# Mutating a helical minibinder against a CHY-type domain-containing protein

This site on a CHY-type domain-containing protein posed a problem of mixed chemistry. Acidic side chains, lysines and exposed backbone lay alongside nonpolar residues such as proline, valine and alanine. A binder had to cover the nonpolar surface without stripping water from polar groups and leaving them unpaired.

Target sequence: MRCKIGKVWVYGEELDQHSRCRHYQTERDIVAIKFPCCQQYWACYDCHAALSGHQPARWPQAKWDTTAILCGACGAELSIKDYFDCQFQCPVCNASFNPGCARHYHLYFEQ

Starting minibinder, 82 residues: GNMVEIMVNELIRGINRLRERIKKYKEGQKISKKQIQRAYRILRRMFKELLKEYRISKRLKRRLKRAYRELEEAMEEAFGKI

Co-folded model of the target and the binder:
């Protein structure tokens, strides 16, 4: 299953138009993350595990200047570094991101 | 054409939102200079990529370029050369 947001495809289960998925459905669950293993945007780690058919890889810290974060509200694409520095608000549209996602950063990013 | 027009309109909307944020910053509201500069860097990249990757009608391209030029002027007035 996939949905186009801005100029990119987002993959996941039971997606809405703002990158919410089966696993994360609150108003603030609007971030999709590009995985380095496949270079595709996924709505969450569990969506990738369910549908991708391969093992996830994480972004090494040396690559955190890479554009790999999507705001599902407006389609802006952010670097990983800018995402960490945005204080859970989209720098472009000011939509709120879920701060609880920080508990899951270790699944996406090497620290 | 409807997809490209949607993308251009969303980009213009983001540009105009940042211009309003710059205006409020100049009026003394507590808005982070770093966050404004971050938003500008992101919008500049989106602007360049959209123009490079897509064929855009003359009218729509003119609207987008005008909006972007106005943003550049606002940034320069607020922060100096960029």
């Amino acid at each position: 299953m996939r949905c186009k947001i801005g100029k990119v495809w987002v993959y996941g289960e039971e997606l809405d138009q703002h990158s919410r998925c089966r696993h994360y459905q609150t108003e603030r669950d609007i971030v999709a993350i590009k995985f380095p293993c496949c270079q595709q945007y996924w709505a969450c780690y569990d969506c990738h595990a369910a549908l991708s058919g391969h093992q996830p890889a994480r972004w090494p810290q040396a690559k955190w200047d890479t554009t790999a974060i999507l705001c599902g509200a407006c389609g802006a694409e952010l670097s990983i570094k800018d995402y960490f520095d945005c204080q859970f608000q989209c720098p472009v549209c000011n939509a709120s991101f879920n701060p609880g996602c920080a508990r899951h950063y270790h699944l996406y990013f090497e620290q | 054409g409807n997809m490209v027009e949607i993308m251009v309109n969303e980009l213009i909307r983001g540009i105009n939102r940042l211009r309003e944020r710059i205006k409020k910053y100049k009026e003394g509201q507590k808005i982070s200079k770093k966050q404004i500069q971050r938003a500008y860097r992101i919008l500049r990249r989106m602007f360049k990529e959209l123009l490079k990757e897509y064929r855009i009608s003359k009218r729509l391209k003119r609207r987008l370029k005008r909006a972007y030029r106005e943003l550049e002027e606002a940034m320069e007035e607020a922060f100096g050369k960029i």

The binder met the site with its first two helices. Each design was made from the best one so far, called the reference, and compared with it. All structures and outcomes here were predicted by computation, and none was checked in the laboratory. Mutated positions always belong to the binder.

## Design 1: methionine 7 to leucine

With leucine at position 7, the design scored far above the starting sequence. Met7, in helix 1, had rested against the target's loop residues Gly6 and Lys7, and Leu7 did the same, while the binder's Met3 lost its packing against target Lys4. Leucine is less flexible than methionine and may have covered the loop at a smaller entropic cost, although the contacts alone did not explain so large a gain. This design became the reference.

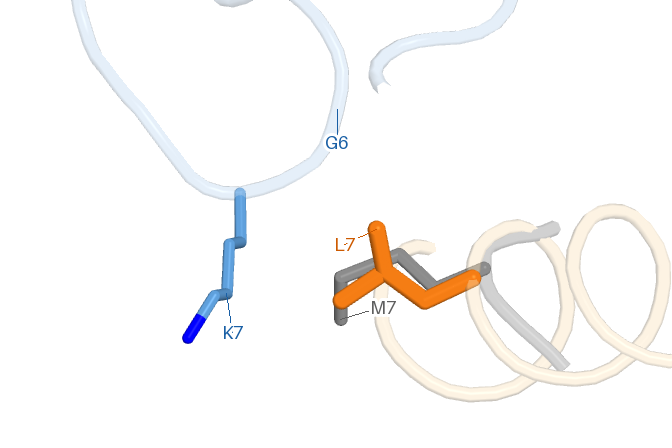
Methionine 7 to leucine, with the old side chain in gray, the new one in orange, and target Gly6 and Lys7 in blue. In every panel, a dashed line is a polar contact in that particular model; a bond that most other predictions lack is treated as absent in the text.

## Design 2: arginine 41 to lysine and glutamate 53 to aspartate

Computed binding went down sharply with this pair. In helix 2 of the reference, Arg41 formed a salt bridge with target Asp82, and Glu53 with target Lys7. Both replacements kept the charge but shortened the reach, which may have broken those pairings. The mutant could not be placed reliably on the target, so its contacts were unknown, and it was dropped.

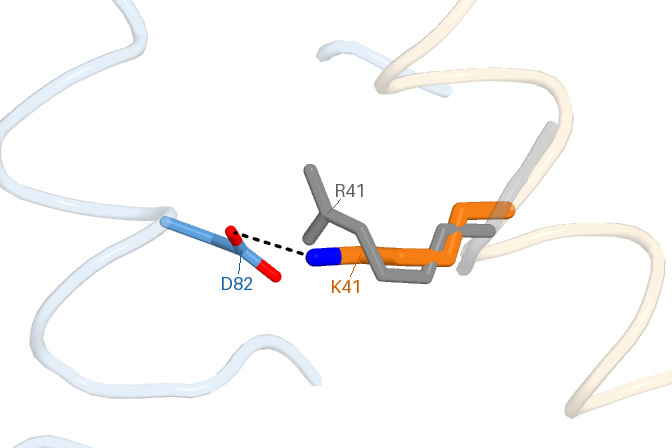
Arginine 41 to lysine, beside target Asp82.

## Design 3: isoleucine 15 to phenylalanine, glutamine 35 to alanine and arginine 38 to lysine

This triple mutant ranked far lower than the reference and was discarded. Gln35 had hydrogen-bonded to the backbone of target Asp85, and Arg38 had formed salt bridges with Asp82 and Asp85, while Ile15 had no lasting target contact. No dependable binding mode emerged. Alanine's side chain cannot hydrogen-bond, and lysine spans neighboring carboxylates less readily than arginine, so the hold on the target's acidic helix may have suffered.

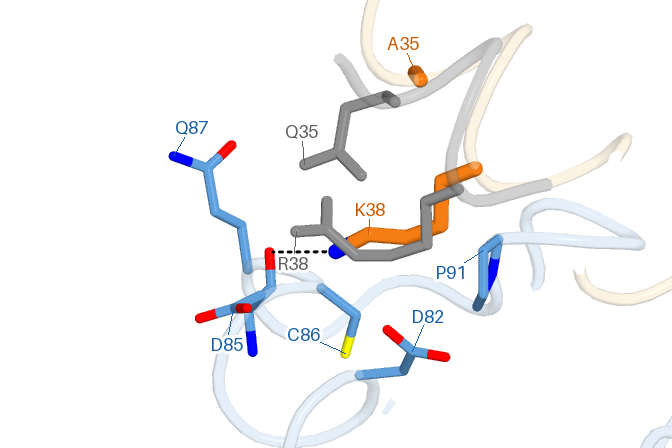
Arginine 38 to lysine and glutamine 35 to alanine, near target Asp82, Asp85 and Gln87.

## Design 4: methionine 3 to aspartate, arginine 45 to threonine and methionine 46 to phenylalanine

Together these mutations were predicted to destabilize the complex severely, and none was kept. Met3 had only grazed target Lys4, but Arg45 had hydrogen-bonded to the backbone of target Glu77, and Met46 had lain against Ala76 on the same strand. The new arrangement was uncertain. Threonine may have been too short to reach the strand, or phenylalanine too rigid to fit against it.

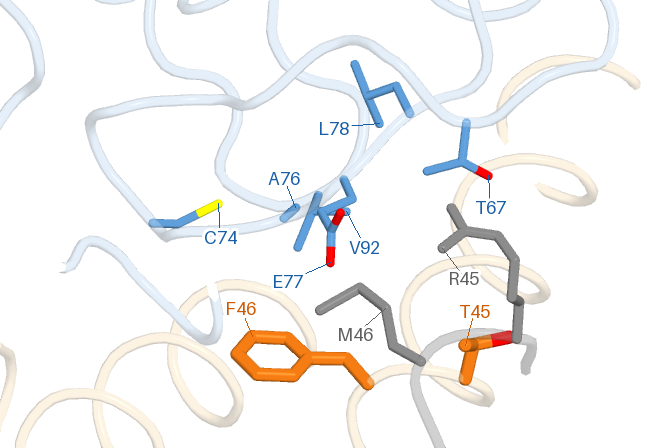
Methionine 46 to phenylalanine and arginine 45 to threonine, near target Ala76, Glu77 and Leu78.

## Design 5: arginine 21 to isoleucine

The Ile21 variant was expected to be a much weaker binder, so arginine stayed. In the reference, this helix 1 residue only brushed target Pro91, though it had hydrogen-bonded to the Pro91 backbone in the starting model. Isoleucine cannot offer that bond, but the explanation remained tentative because the mutant had no well-defined position on the target.

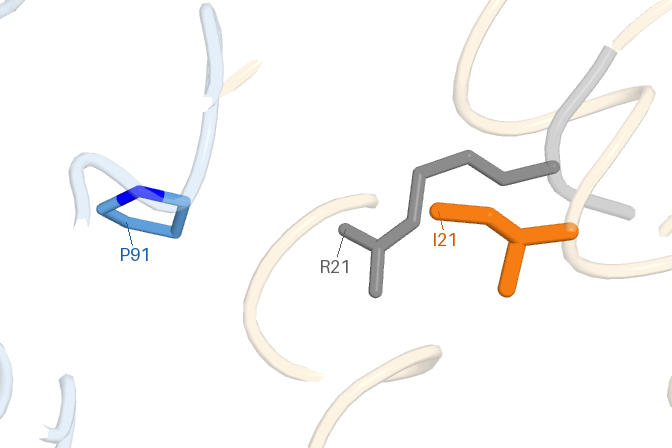
Arginine 21 to isoleucine, beside target Pro91.

## Design 6: glutamate 10 to glycine

Glycine at position 10 scored far below the reference and was rejected. Glu10, in helix 1, had made only marginal contact with target Cys74, and the mutant gave no trustworthy complex. Glycine tends to loosen helices, but losing the glutamate side chain itself may also have mattered. So slight a contact did not explain the drop.

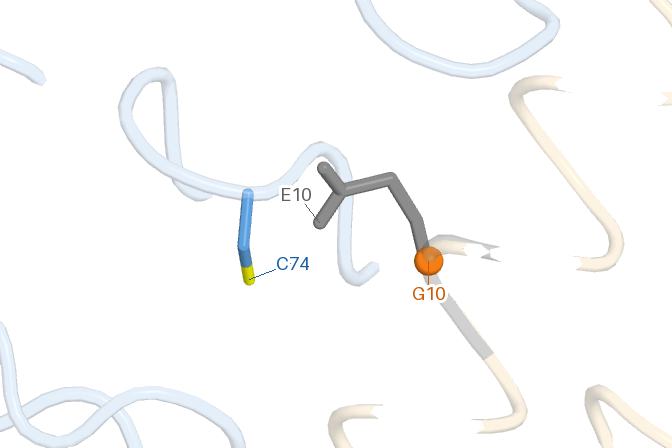
Glutamate 10 to glycine near target Cys74, with the variant overlaid on the reference pose.

## Design 7: lysine 34 to glutamate, tyrosine 40 to phenylalanine and lysine 52 to arginine

Computed binding went up with this combination. None of these helix 2 positions touched the target consistently, before or after, and elsewhere the binder's Ile42 lost its packing against target Val92. The contacts therefore did not explain the gain, which may have come from effects on the binder's own fold or charge. All three mutations passed into the new reference, their separate contributions unknown.

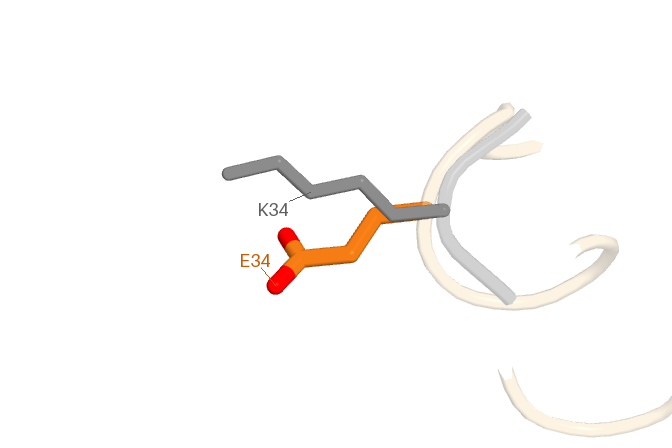
Lysine 34 to glutamate, with no target residue close enough to be drawn.

## Design 8: arginine 17 to isoleucine, glutamine 35 to glutamate and arginine 38 to leucine

These mutations left the design ranking about level with the reference. Ile17 lay against target Cys93, as Arg17 had. Glu35 gave up the hydrogen bond to the target's Asp85 backbone and only skimmed Gln87. Leu38 lost arginine's salt bridges to Asp82 and Asp85 and its bond to the Asp85 backbone, but still packed against both residues and added Cys86 and Pro91. The binder's Ile42 also traded contact with Asp82 for Val92. New nonpolar packing plausibly offset the lost polar bonds. The reference stayed as it was.

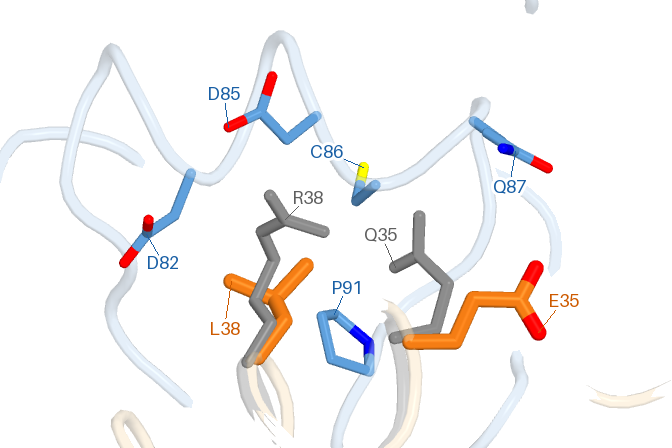
Arginine 38 to leucine and glutamine 35 to glutamate, with target Asp82, Asp85, Cys86, Gln87 and Pro91.

## Design 9: alanine 39 to aspartate and glutamate 53 to glutamine

The double mutant ranked far lower and was set aside. Ala39, in helix 2, had sat against target Pro91, and Glu53 had paired with target Lys7. The mutant's contacts could not be established. Aspartate may have pressed a charge against the nonpolar proline ring, and neutral glutamine cannot form a salt bridge, so either mutation could have been responsible.

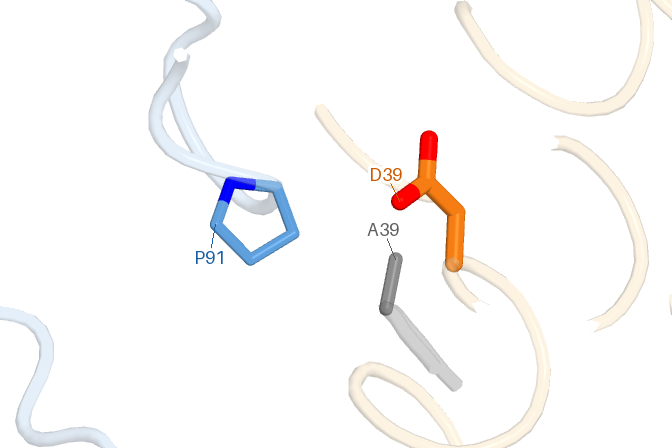
Alanine 39 to aspartate, beside target Pro91.

## Design 10: isoleucine 6 to arginine and phenylalanine 79 to methionine

With Arg6 and Met79, the design was expected to be a stronger binder, and it became the reference. Neither position 6 in helix 1 nor position 79 in helix 3 kept a steady contact with the target in either design. The benefit was presumably indirect, perhaps through the binder's surface charge or helix packing, and could not be assigned to one mutation.

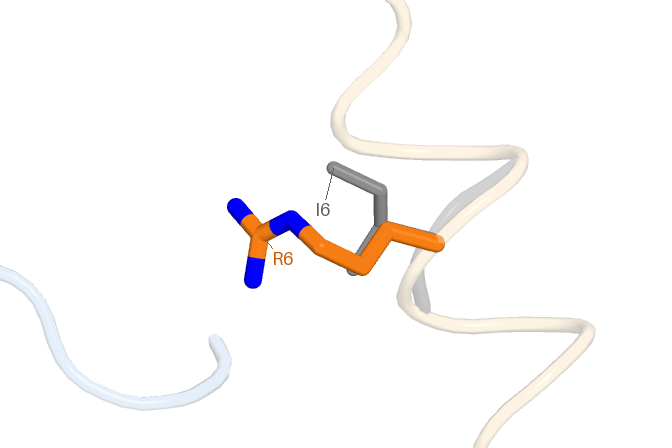
Isoleucine 6 to arginine, with no target residue near enough to appear.

## Design 11: isoleucine 42 to leucine

Leucine at position 42 was predicted to destabilize the complex greatly and was not adopted. Ile42, midway along helix 2, had nestled against target Asp82 and Pro91, whereas the mutant found no convincing placement. Because these side chains are isomers with similar hydrophobicity, the result suggested that shape mattered here, down to the position of a branch.

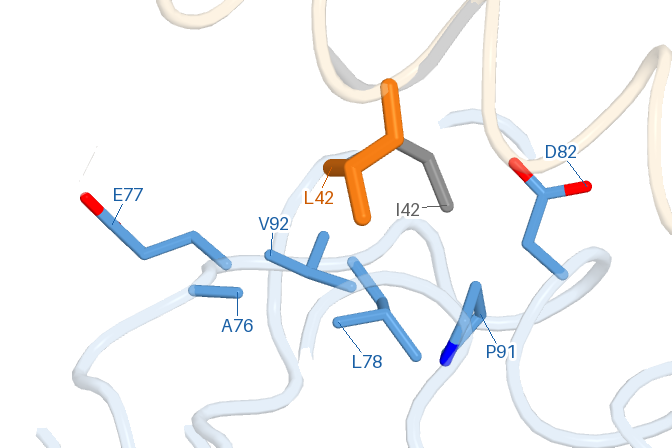
Isoleucine 42 to leucine, overlaid on the reference pose near target Leu78, Asp82, Pro91 and Val92.

## Design 12: glutamate 10 to alanine and methionine 75 to tyrosine

This pair scored far below the reference and was dropped. Glu10 had scarcely reached target Cys74, Met75 in helix 3 had no regular target partner, and the mutant's binding geometry was unresolved. Alanine favors helices, so if position 10 caused this loss, glycine's flexibility could not be the whole story in design 6. Tyrosine might instead have disturbed the binder's fold.

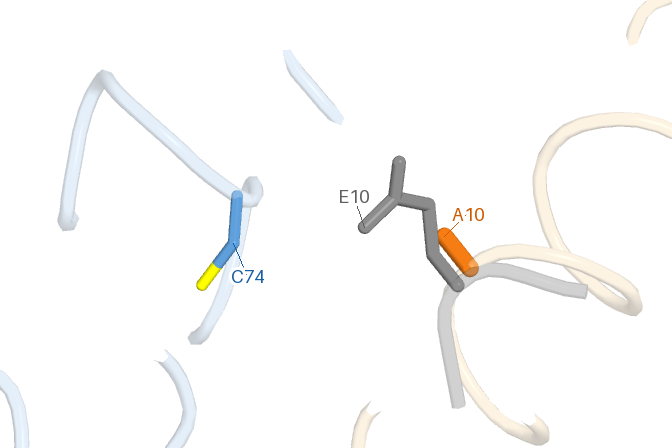
Glutamate 10 to alanine, near target Cys74.

## Design 13: glutamate 10 to tyrosine, arginine 45 to tryptophan and glutamate 53 to tyrosine

With these three aromatic residues, computed binding fell steeply, and the reference stood. The mutations removed the side chains that had bonded to the target's Glu77 backbone (Arg45), paired with its Lys7 (Glu53) and grazed its Cys74 (Glu10). No reliable complex showed where the rings went, but bulky neutral groups were probably poor substitutes for flexible charged ones.

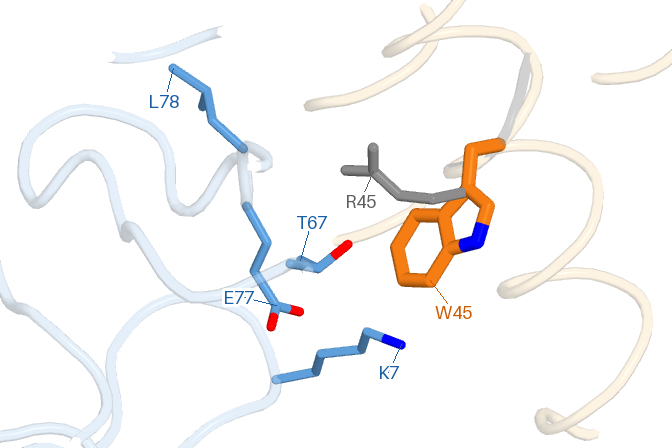
Arginine 45 to tryptophan, overlaid on the reference pose with target Lys7, Thr67, Glu77 and Leu78.

## Design 14: glycine 14 to tryptophan, isoleucine 42 to asparagine and arginine 45 to threonine

A far weaker binder was predicted from this combination, which was not kept. Gly14, in helix 1, had lain just within reach of target Val92, so tryptophan may have crowded that loop. Asparagine put a polar amide where Ile42 had met target Asp82 and Pro91, and threonine again removed the arginine that bonded to target Glu77. With three mutations and no credible bound structure, the causes could not be separated.

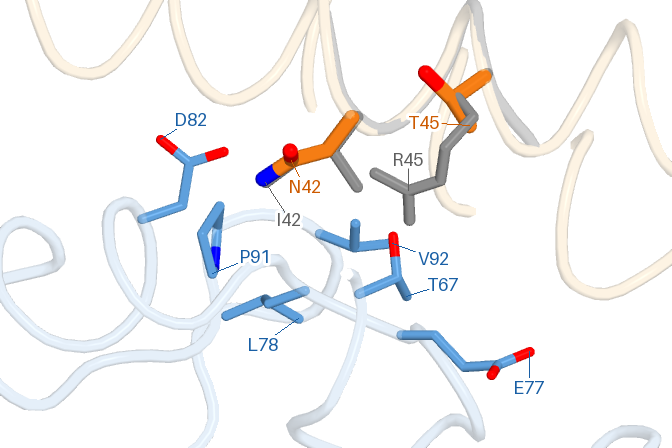
Isoleucine 42 to asparagine and arginine 45 to threonine, overlaid on the reference pose near target Glu77, Asp82 and Pro91.

## Design 15: isoleucine 42 to threonine

The Thr42 variant ranked far lower, and isoleucine was retained. Threonine branches at the same carbon as isoleucine but is smaller and carries a hydroxyl. Its contacts were indeterminate, but branching alone was apparently not enough to replace isoleucine against target Asp82 and Pro91.

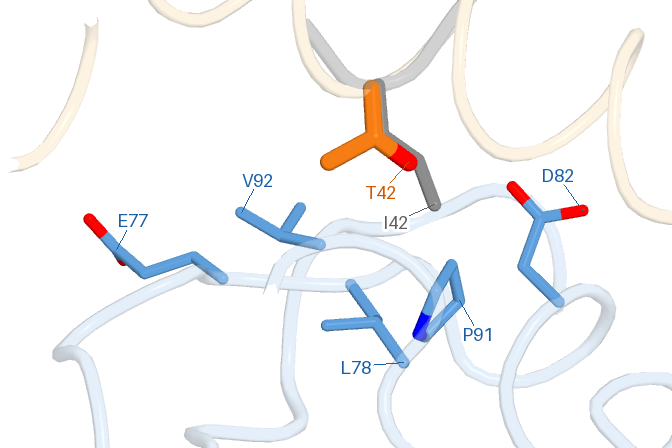
Isoleucine 42 to threonine, overlaid on the reference pose near target Leu78, Asp82, Pro91 and Val92.

## Design 16: isoleucine 42 to arginine

Arginine at position 42 sent computed binding far down and was rejected. In principle it could have paired with target Asp82, which Ile42 had touched, but no clear binding mode appeared. A long, charged side chain was probably hard to accommodate beside the target's nonpolar Pro91.

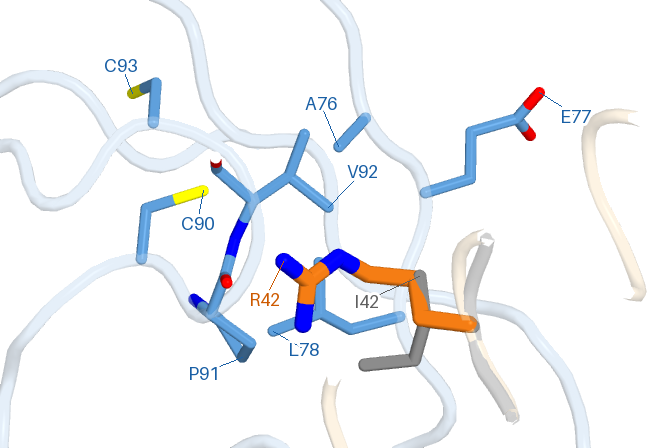
Isoleucine 42 to arginine, overlaid on the reference pose near target Leu78, Pro91, Val92 and Cys93.

## Design 17: glutamine 35 to tyrosine and glutamate 49 to glutamine

These mutations were predicted to destabilize the complex strongly, and neither was carried forward. Gln35 had bonded to the target's Asp85 backbone, while Glu49 had formed a salt bridge with target Lys7 despite lying near the like-charged Glu77. The mutant's placement was doubtful. Losing the bridge may have cost more than relieving the repulsion gained, or tyrosine may have fitted poorly at position 35.

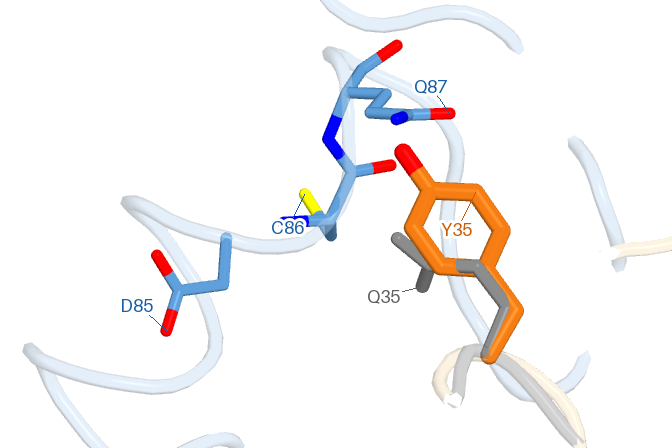
Glutamine 35 to tyrosine, overlaid on the reference pose with target Asp85, Cys86 and Gln87.

## Design 18: isoleucine 42 to tyrosine

Tyrosine at position 42 scored far below the reference and was discarded. The prediction did not settle on a bound arrangement. The ring was probably too large and flat for the space isoleucine had filled against target Asp82 and Pro91, consistent with the strict shape preference suggested by the other replacements.

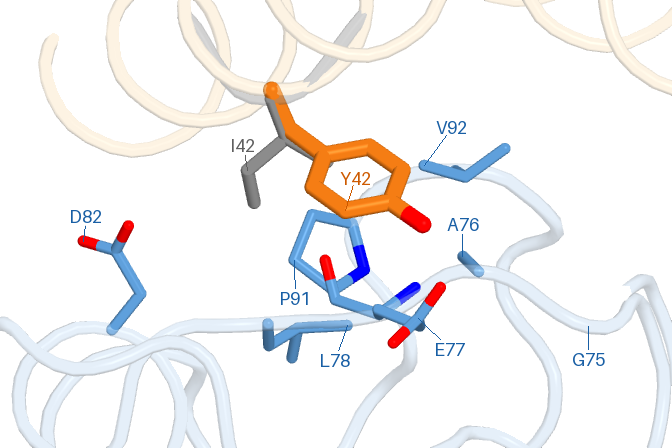
Isoleucine 42 to tyrosine, overlaid on the reference pose near target Leu78, Asp82, Pro91 and Val92.

## The resulting binder and what the target favored

Design 10 was the best overall and ranked far higher than the start. It carried isoleucine 6 to arginine, methionine 7 to leucine, lysine 34 to glutamate, tyrosine 40 to phenylalanine, lysine 52 to arginine and phenylalanine 79 to methionine, and its interface was predicted with confidence.

Final sequence: GNMVERLVNELIRGINRLRERIKKYKEGQKISKEQIQRAFRILRRMFKELLREYRISKRLKRRLKRAYRELEEAMEEAMGKI

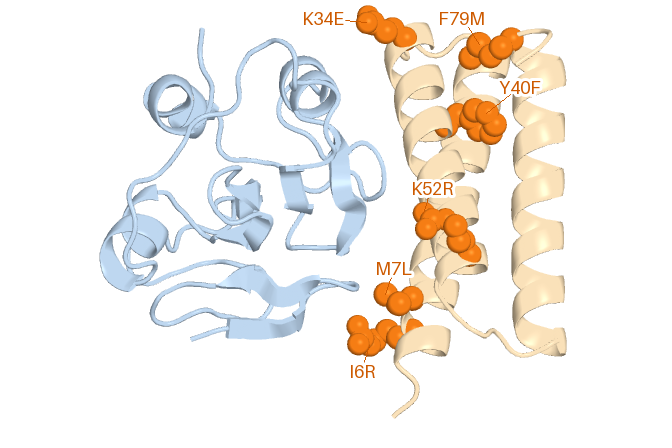
The final complex, with the target in pale blue, the binder in pale orange and side chains that differ from the start as orange spheres.

The predictions favored closely fitted nonpolar side chains on the binder. Single mutations gave the clearest evidence, supporting leucine at position 7 against target Gly6 and Lys7, and isoleucine at position 42 against target Asp82 and Pro91. The binder's Ala39, Leu43 and Met46 covered target Pro91, Val92 and Ala76, respectively, while its Arg17 lay against Cys93 and its Tyr54 against Lys7.

Around this packing, the models favored complementary charges and hydrogen bonds, although most were changed only in combination. Binder Arg38 and Arg41 faced the target's acidic helix, and Glu49 and Glu53 paired with its Lys7. Binder Arg21, Gln35 and Arg45 reached the target backbone. Positions 17, 35 and 38 tolerated one joint exchange that replaced polar bonds with wider packing.

The predictions argued against replacing Ile42, even with leucine, and against combinations that shortened or neutralized the partners of target Lys7. They also favored keeping Glu10 and Arg21, whose faint contacts understated the predicted cost of mutating them.